A minibinder against a plant benzoxazinone glucoside β-D-glucosidase

The binder covers a surface made of an exposed β-strand, the loops beyond it and a largely hydrophobic patch formed by a neighbouring strand and helix. The target is the flowering-plant enzyme 4-hydroxy-7-methoxy-3-oxo-3,4-dihydro-2H-1,4-benzoxazin-2-yl glucoside β-D-glucosidase, and the binder has 64 residues. All structures and outcomes described here are computed, and none has been measured.

Target sequence: MAAATGMIMLAALAILTPSARGLDRADFPPGFLFGVATSAYQIEGAYLEDGKGLSNWDVFTHTQPRRIKDGRNGDIADDHYHRYMEDVEIIHSLGVNSYRFSISWARILPRGQLGGVNSAGIAFYDRLITALLQKGIEPFVTLHHFDMPQELETRYGSWLGAGIREEFGYYADVCFKAFGDRVRFWTTFNEPNMFAKFAYMLGNYPPARCSPPFGTCNSGNSRREPYVAAHNMLLSHAAAVENYKKNYQATQGGSIGIVIAMKWYELLTNCTEDILAVRRALSFEVNWFLDPIFFGDYPREMCEMLSSNLPKFTSEEKRLLRKNNADFIGLNHYTSIYAKDCISSPCDLETYEGNALVQAVGERDGVTIGKPVRTASTY

Starting binder: MKTLELKFKSPDGKDKKIPIILFLNFEGNKKFSAEEIAEKIAKFFKDYLSRKYRDPIVEVERLS

Here is the predicted structure of the unmutated complex.
Amino acid sequence: MAAATGMIMLAALAILTPSARGLDRADFPPGFLFGVATSAYQIEGAYLEDGKGLSNWDVFTHTQPRRIKDGRNGDIADDHYHRYMEDVEIIHSLGVNSYRFSISWARILPRGQLGGVNSAGIAFYDRLITALLQKGIEPFVTLHHFDMPQELETRYGSWLGAGIREEFGYYADVCFKAFGDRVRFWTTFNEPNMFAKFAYMLGNYPPARCSPPFGTCNSGNSRREPYVAAHNMLLSHAAAVENYKKNYQATQGGSIGIVIAMKWYELLTNCTEDILAVRRALSFEVNWFLDPIFFGDYPREMCEMLSSNLPKFTSEEKRLLRKNNADFIGLNHYTSIYAKDCISSPCDLETYEGNALVQAVGERDGVTIGKPVRTASTY
Amino acid sequence: MKTLELKFKSPDGKDKKIPIILFLNFEGNKKFSAEEIAEKIAKFFKDYLSRKYRDPIVEVERLS
């Protein structure tokens, strides 16, 4: 039937594949959470029903289908919006005890704050959460999984405009109020590091911005705009955490965190330059978001290498970040890859790692380390 | 599967604990097991924290 294709097993420390032997709960300690994950745009469908507004992905897939493999869109997807009870039953049959999903921002707030809350959207997630809990499946809920109301992309330039911070804060507050009595695990952003690079460096995700040599987009600055977007996402995260902790956490009893994409980087060679390249790659991918959350500022080497392309936090913003860091950090790990230095060696820098002056290499001595680097083409 | 728990002393001497939840995709890695990846990530965080904090300990434990 409409199985949740592309499900990624999300649990505290478990990854399931639907094609393999099913996960046996007896193999894990009591209280251990393991589950599957989806995102709203990939599965819900019903993109114009019951007051939903157009998302950035709705518009992108309809107006620029050639930038998407096969010209696909999410108009119907798995039809999860209508078939959610069947999907809950499929999830239950896998033997998992948690389900990570995202809320469609445009389904809750079709025009952002300006147009008010869509009660039909609230009702859908209310029914979904209730169905999951009745099956003993813990909801692990993501506020932002790449999508936003198209009106906000138009009005603010997506994550490039500081005004988006207030819009996200309002959206988060609506969700905490509506669902927080039943949701124990909130995620502010899924893979904001990867999203910022795909949307504003490589131009593969809406708003599809990039500059040569990273791509041939109509507009953008691949050396600056990913970092402007991340700056706004980090401040939005901190503000949402502050609101949750101040106004909801004591009565609702949940936890709030952020989930970061993390490739594992290995040395291509054992030379000093490649050792530093591995550290640089991890810094520009992982510490990029973790240093502000833990310490209130970006990694020193990002500040030095990016210079004026990296926004600066004000003293007040640094205090907000440190005060409102997170109850947990999630790390989505998909693959490993070798890292080669590009400071002392010529490299192809039009890639995901290019601003870190690192080249990703998929094999060493003819032996591959993980899946190929082409990860952006199939969202 | 596994959590990592970061334990370290802040500059003012206070103990800190932060849970790290790993979501591992076994299909993505051809060379390393999930346990090996978790240990590599744990070492990364220990080295990362040692630049700024005293006595970093990274433990691989369940979420709690």

Initially, the binder's second strand pairs with target Ile329 to His333, its following loop reaches target Ile369 to Lys371, and its helix lies across target Met262, Trp264, Leu290, Phe294 and Phe295. Below, residues numbered above 64 are the target's, and the rest are the binder's unless stated. Each variant is made from, and compared with, the best design so far.

(1) L24I ranks about the same as the start and is not kept. Leucine and isoleucine both rest against His333 from this loop position, which appears indifferent to where the side chain branches.

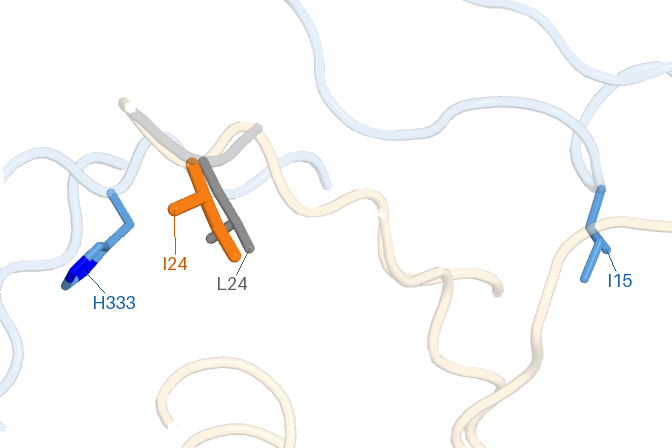
L24I beside target Ile15 and His333, with the old side chain gray, the new one orange and target residues blue. In every panel, a dashed line is a polar contact in that particular model; the text counts only contacts that most of the models share.

(2) P19L with I37M leaves the ranking essentially unchanged, and neither is kept. In the strand, Leu19 retains proline's contact with Phe328 and its backbone hydrogen bond to Ile329. In the helix, Met37 meets Trp264 and His333 as isoleucine does, so nonpolar side chains are exchanged without changing partners.

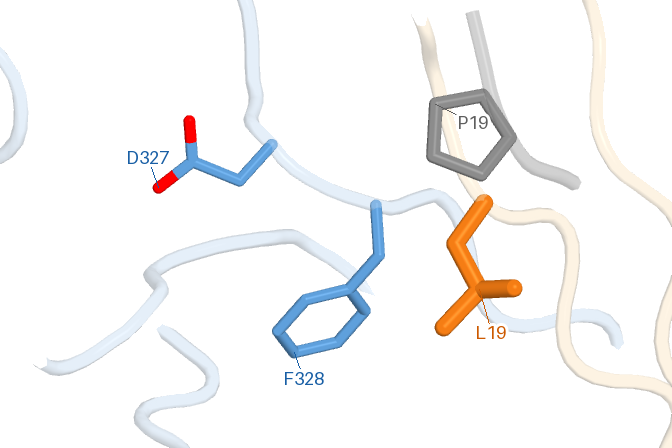
P19L with target Asp327 and Phe328.

(3) I37Q, K52I and Y53L together rank worse and are dropped. The model cannot place this binder reliably, so only the former contacts can be described: Ile37 against Trp264 and His333, Lys52 in a salt bridge with Asp291, and Lys52 and Tyr53 against Phe295. A polar amide beside the tryptophan, the missing charge or the missing ring could each contribute.

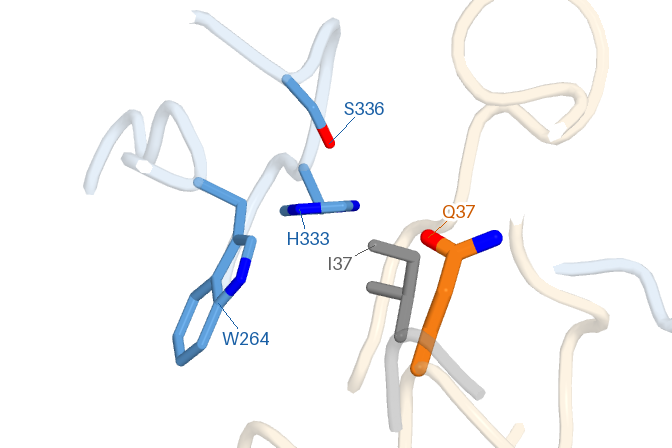
I37Q with target Trp264, His333 and Ser336.

(4) I18T with P19F ranks better and becomes the best design so far. The smaller Thr18 only grazes Phe294, which isoleucine lay against, while Phe19 keeps the Phe328 contact and the backbone bond to Ile329. The binder shifts, bringing Ile21 to Phe140 and Tyr48 to Leu290. Phenylalanine suits a strand better than proline and offers Phe328 an aromatic partner, but the gain cannot be assigned to either substitution alone.

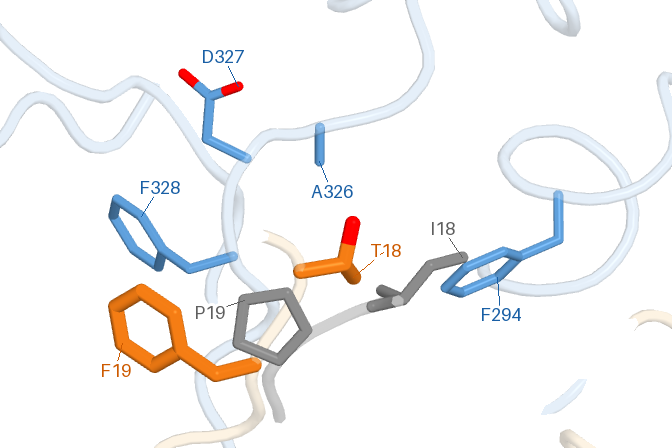
P19F and I18T with target Phe294, Ala326, Asp327 and Phe328.

(5) K40F ranks far worse and is discarded. Lys40 in the helix lies along Trp264 and forms a salt bridge with Glu266, whereas the variant has no dependable placement. Lysine probably fits because it offers a hydrocarbon stem to the ring and a positive tip to the carboxylate, and phenylalanine cannot supply the charge.

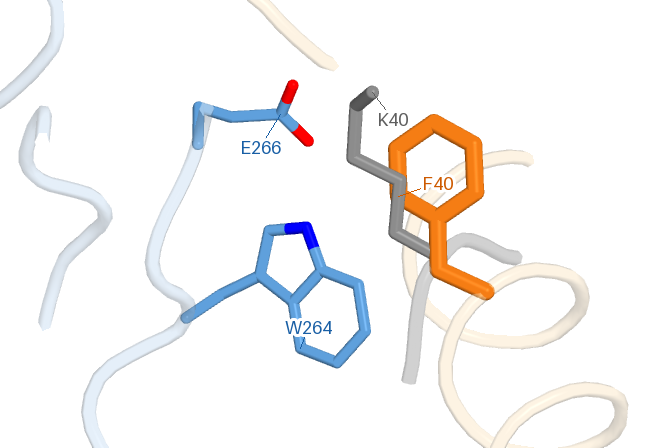
K40F with target Trp264 and Glu266.

(6) I21L makes no appreciable difference to the ranking and is not retained. Although the binder moves, leucine preserves isoleucine's contacts with Phe140 and Phe328 and its backbone bonds to Ile329 and Leu331. Either aliphatic shape seems adequate here.

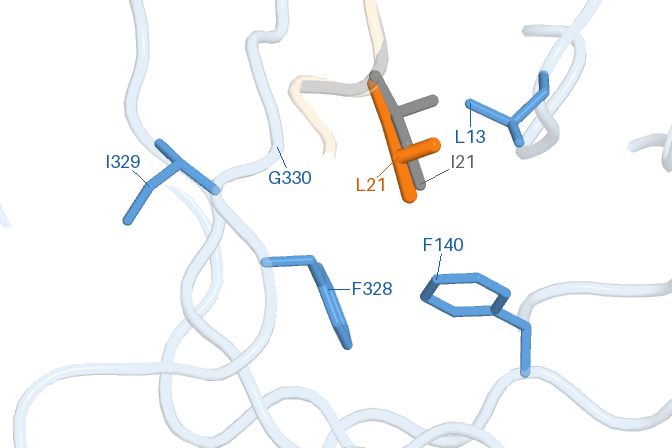
I21L with target Phe140, Phe328, Ile329 and Gly330.

(7) With E5Q and I41L, the design again ranks about level, and the best design so far stands. Position 5, in the first strand, has no persistent target contact with either residue. Leu41 covers Met262 and Trp264 as isoleucine does, preserving a nonpolar helix face despite some movement of the binder.

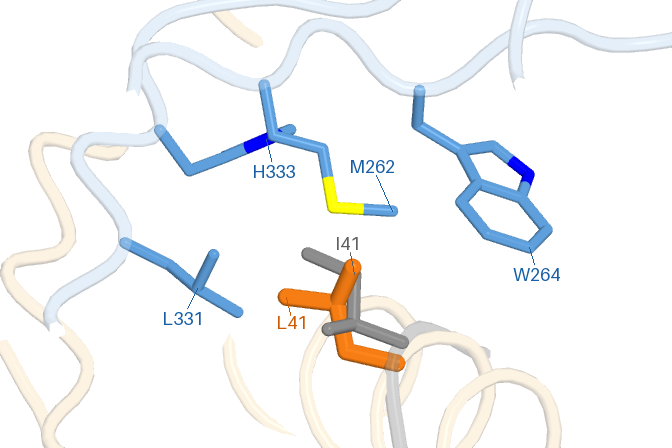
I41L with target Met262, Trp264, Leu331 and His333.

(8) The combination of F26P, K30D and Y48L ranks better and is carried forward. Pro26 gives up phenylalanine's contact with target Pro18. Asp30 keeps the loop's backbone bond to Ile369 and adds a hydrogen bond to Thr368 and a salt bridge with Lys371, placing a negative charge where a positive one stood. Leu48 loses tyrosine's hydrogen bonds to Leu290 and Asp291 but still touches Leu290, Phe294 and Phe295 as the binder shifts. The new charge pair is a plausible source of the gain, although it is not tested alone.

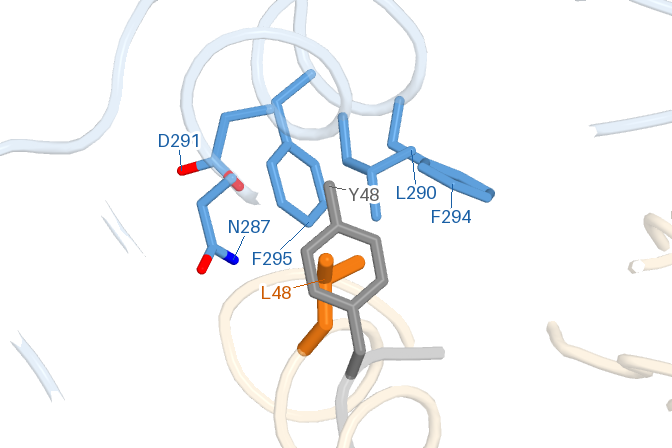
Y48L with target Asn287, Leu290, Asp291, Phe294 and Phe295.

(9) I41Q, F45Y and L48E rank far worse as a group and are dropped. All three make the helix face more polar. Gln41 remains against Met262 and Trp264, Tyr45 trades Leu331 for Val286 while keeping Leu290, and Glu48 loses leucine's hold on the hydrophobic patch. The strand pairing also rearranges. Polar groups are costly to bury, and a glutamate near Asp291 may be repelled, which together could explain the decline.

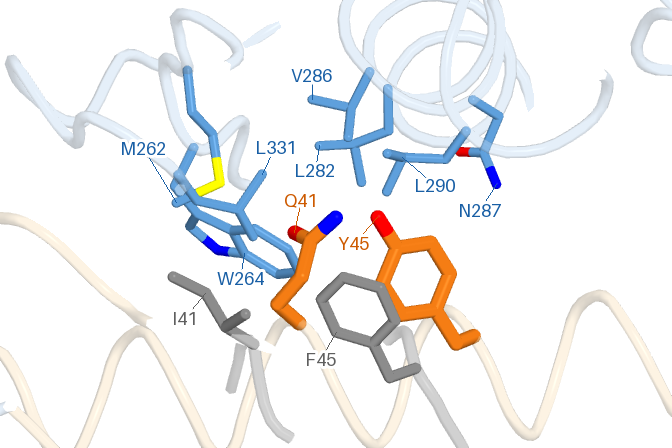
F45Y and I41Q with target Met262, Trp264, Val286, Leu290 and Leu331.

(10) Pairing F19S with K40Y gives a design that ranks worse and is set aside. Ser19 loses phenylalanine's contact with target Phe28, though it touches Phe328 and adds a backbone bond to Asp327. Tyr40 meets Met262 and Trp264 but lacks the salt bridge to Glu266, and Gly28 loses its bonds to Thr335 and Lys371. The result agrees with variant 5 in suggesting that a ring does not replace the lysine's charge, although Ser19 may share responsibility.

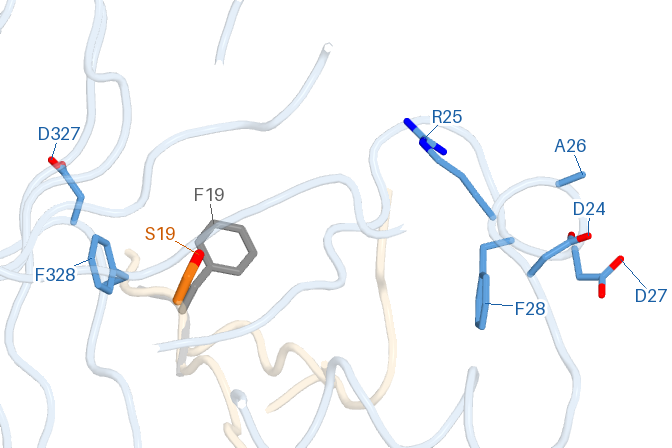
F19S with target Phe28, Asp327 and Phe328.

(11) F32M with L48S ranks far worse, and neither is kept. In the loop, Met32 retains phenylalanine's contacts with Glu266 and Ile369 but not Ser336. Ser48 hydrogen-bonds to Asn287 and no longer covers Leu290, Phe294 or Phe295, while the strand pairing shifts. As in variant 9, leaving that patch uncovered is a likely cost, though the two substitutions are not separated.

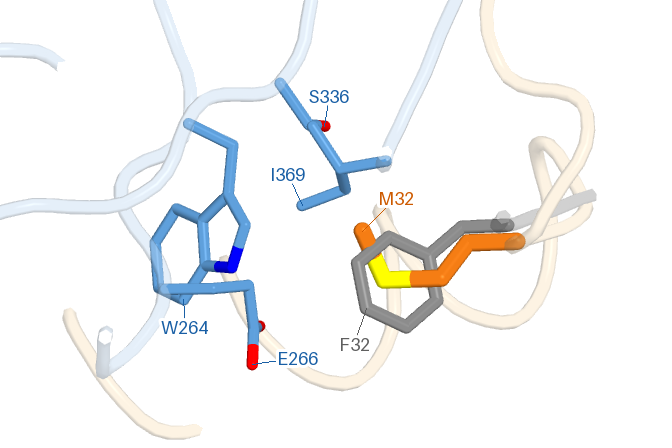
F32M with target Trp264, Glu266, Ser336 and Ile369.

(12) L22F, made alone, ranks better and becomes the best design so far. Leu22 lay against Leu331, whereas Phe22 reaches Arg100 and forms backbone bonds with Leu331 and His333. The strand slips by one residue, so that positions 18, 20, 22 and 24 now pair with the target, and Phe19 turns to Phe294. An aromatic ring against arginine can be favorable and may stabilize this register. Slippage alone is probably insufficient, since variants 9 and 11 show signs of it too.

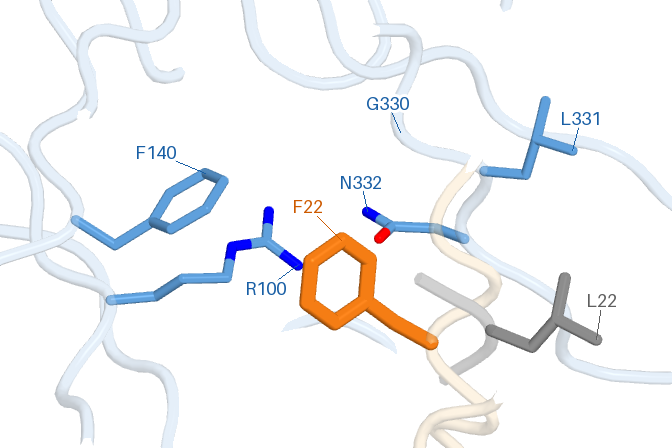
L22F, with the old binder laid onto the new pose, beside target Arg100, Phe140, Leu331 and Asn332.

(13) F23L with N25F ranks far worse and is discarded. Leu23 still touches His333, and Phe25 adds Val373 to asparagine's contact with Tyr334. Further along, however, Gly28 loses its bonds to Thr335 and Lys371, and Asn29 its bond to His333. The loop forms other bonds as the binder shifts, but these apparently do not compensate.

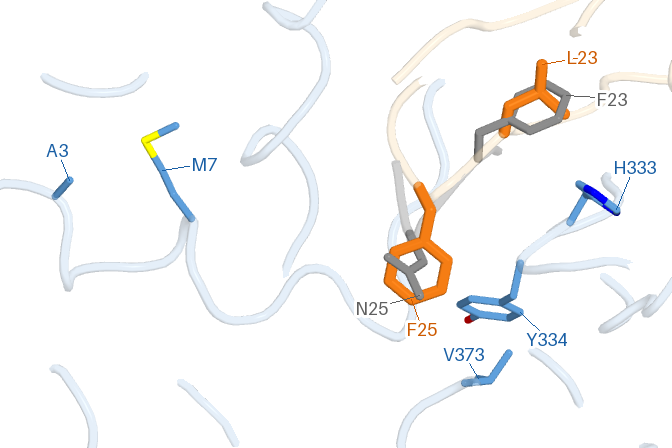
N25F and F23L with target His333, Tyr334 and Val373.

(14) S64N leaves the ranking about where it is and is not adopted. The terminal serine has no lasting contact and asparagine only brushes target Leu13, consistent with a position peripheral to the interface.

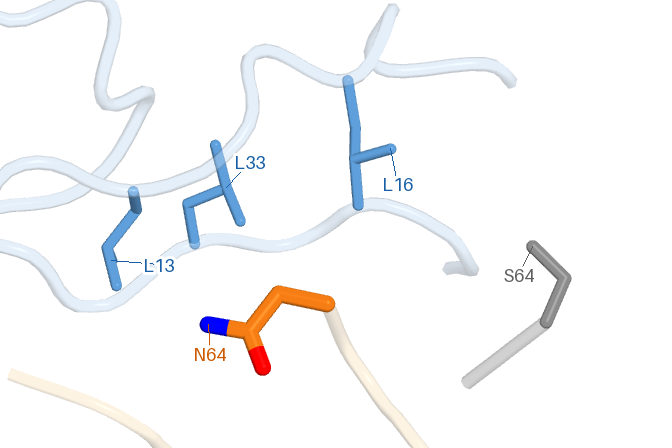
S64N, with the old binder laid onto the new pose, beside target Leu13, Leu16 and Leu33.

(15) Together, T18W, G28Y and R51V rank far worse and are dropped. Trp18 keeps threonine's backbone bond to Ile329 and adds contacts with target Phe28 and Phe328. Tyr28 hydrogen-bonds to His333 but loses glycine's backbone bonds to Thr335 and Lys371, and Asn29 loses bonds as well. Val51 still touches Phe295 but cannot form arginine's salt bridge with Asp291. The loop may need glycine's conformational freedom, although no single substitution can be blamed.

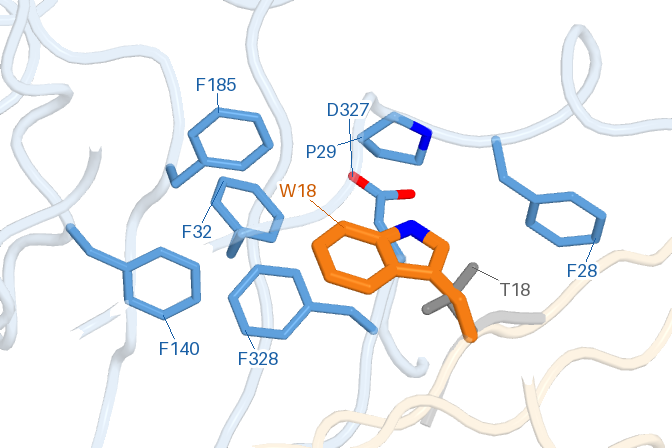
T18W with target Phe28, Pro29, Phe32, Phe140 and Phe328.

(16) E61F ranks worse and is not kept. Glu61, near the binder's end, has no regular target partner, while phenylalanine touches target Pro29. The contacts do not explain the decline.

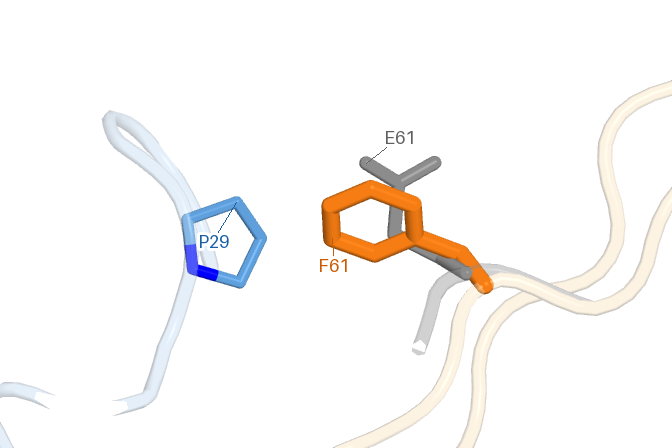
E61F with target Pro29.

The best design overall is variant 12, which carries I18T, P19F, L22F, F26P, K30D and Y48L. It ranks far better than the start, and its interface is predicted with confidence.

Final binder: MKTLELKFKSPDGKDKKTFIIFFLNPEGNDKFSAEEIAEKIAKFFKDLLSRKYRDPIVEVERLS

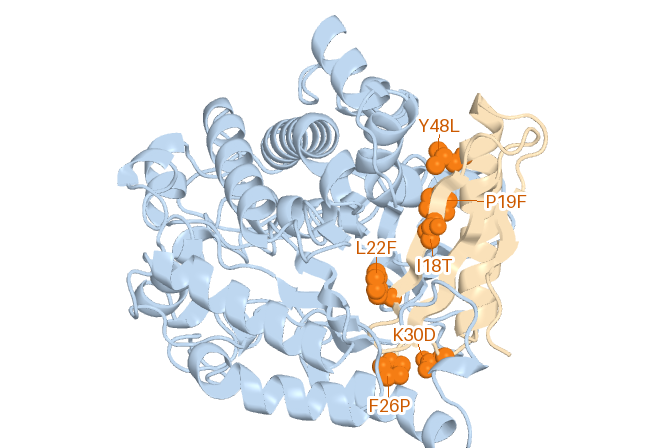
The final complex, with the target pale blue, the binder pale orange and side chains that differ from the start as orange spheres.

The predictions favor a binder strand paired along target Ile329 to His333, with phenylalanine at 22 facing Arg100 and another at 19 against Phe294. In the loop, they favor Gly28 and Asn29 bonded near Thr335 and Ser336, and Asp30 beside Lys371, although the support for these comes from combined substitutions. On the helix, they favor nonpolar side chains at 37, 41, 44, 45 and 48, covering Met262, Trp264, Leu290, Phe294 and Phe295. Positive residues border this face, with Lys40 meeting Glu266 and, on less direct evidence, Arg51 meeting Asp291.

Conservative exchanges at 21, 24, 37 and 41 are tolerated in the designs where they are tried. The predictions disfavor aromatic replacements for Lys40, combinations that make the helix face polar or put bulky rings at 25 or 28, and phenylalanine at 61, even where such changes add a contact.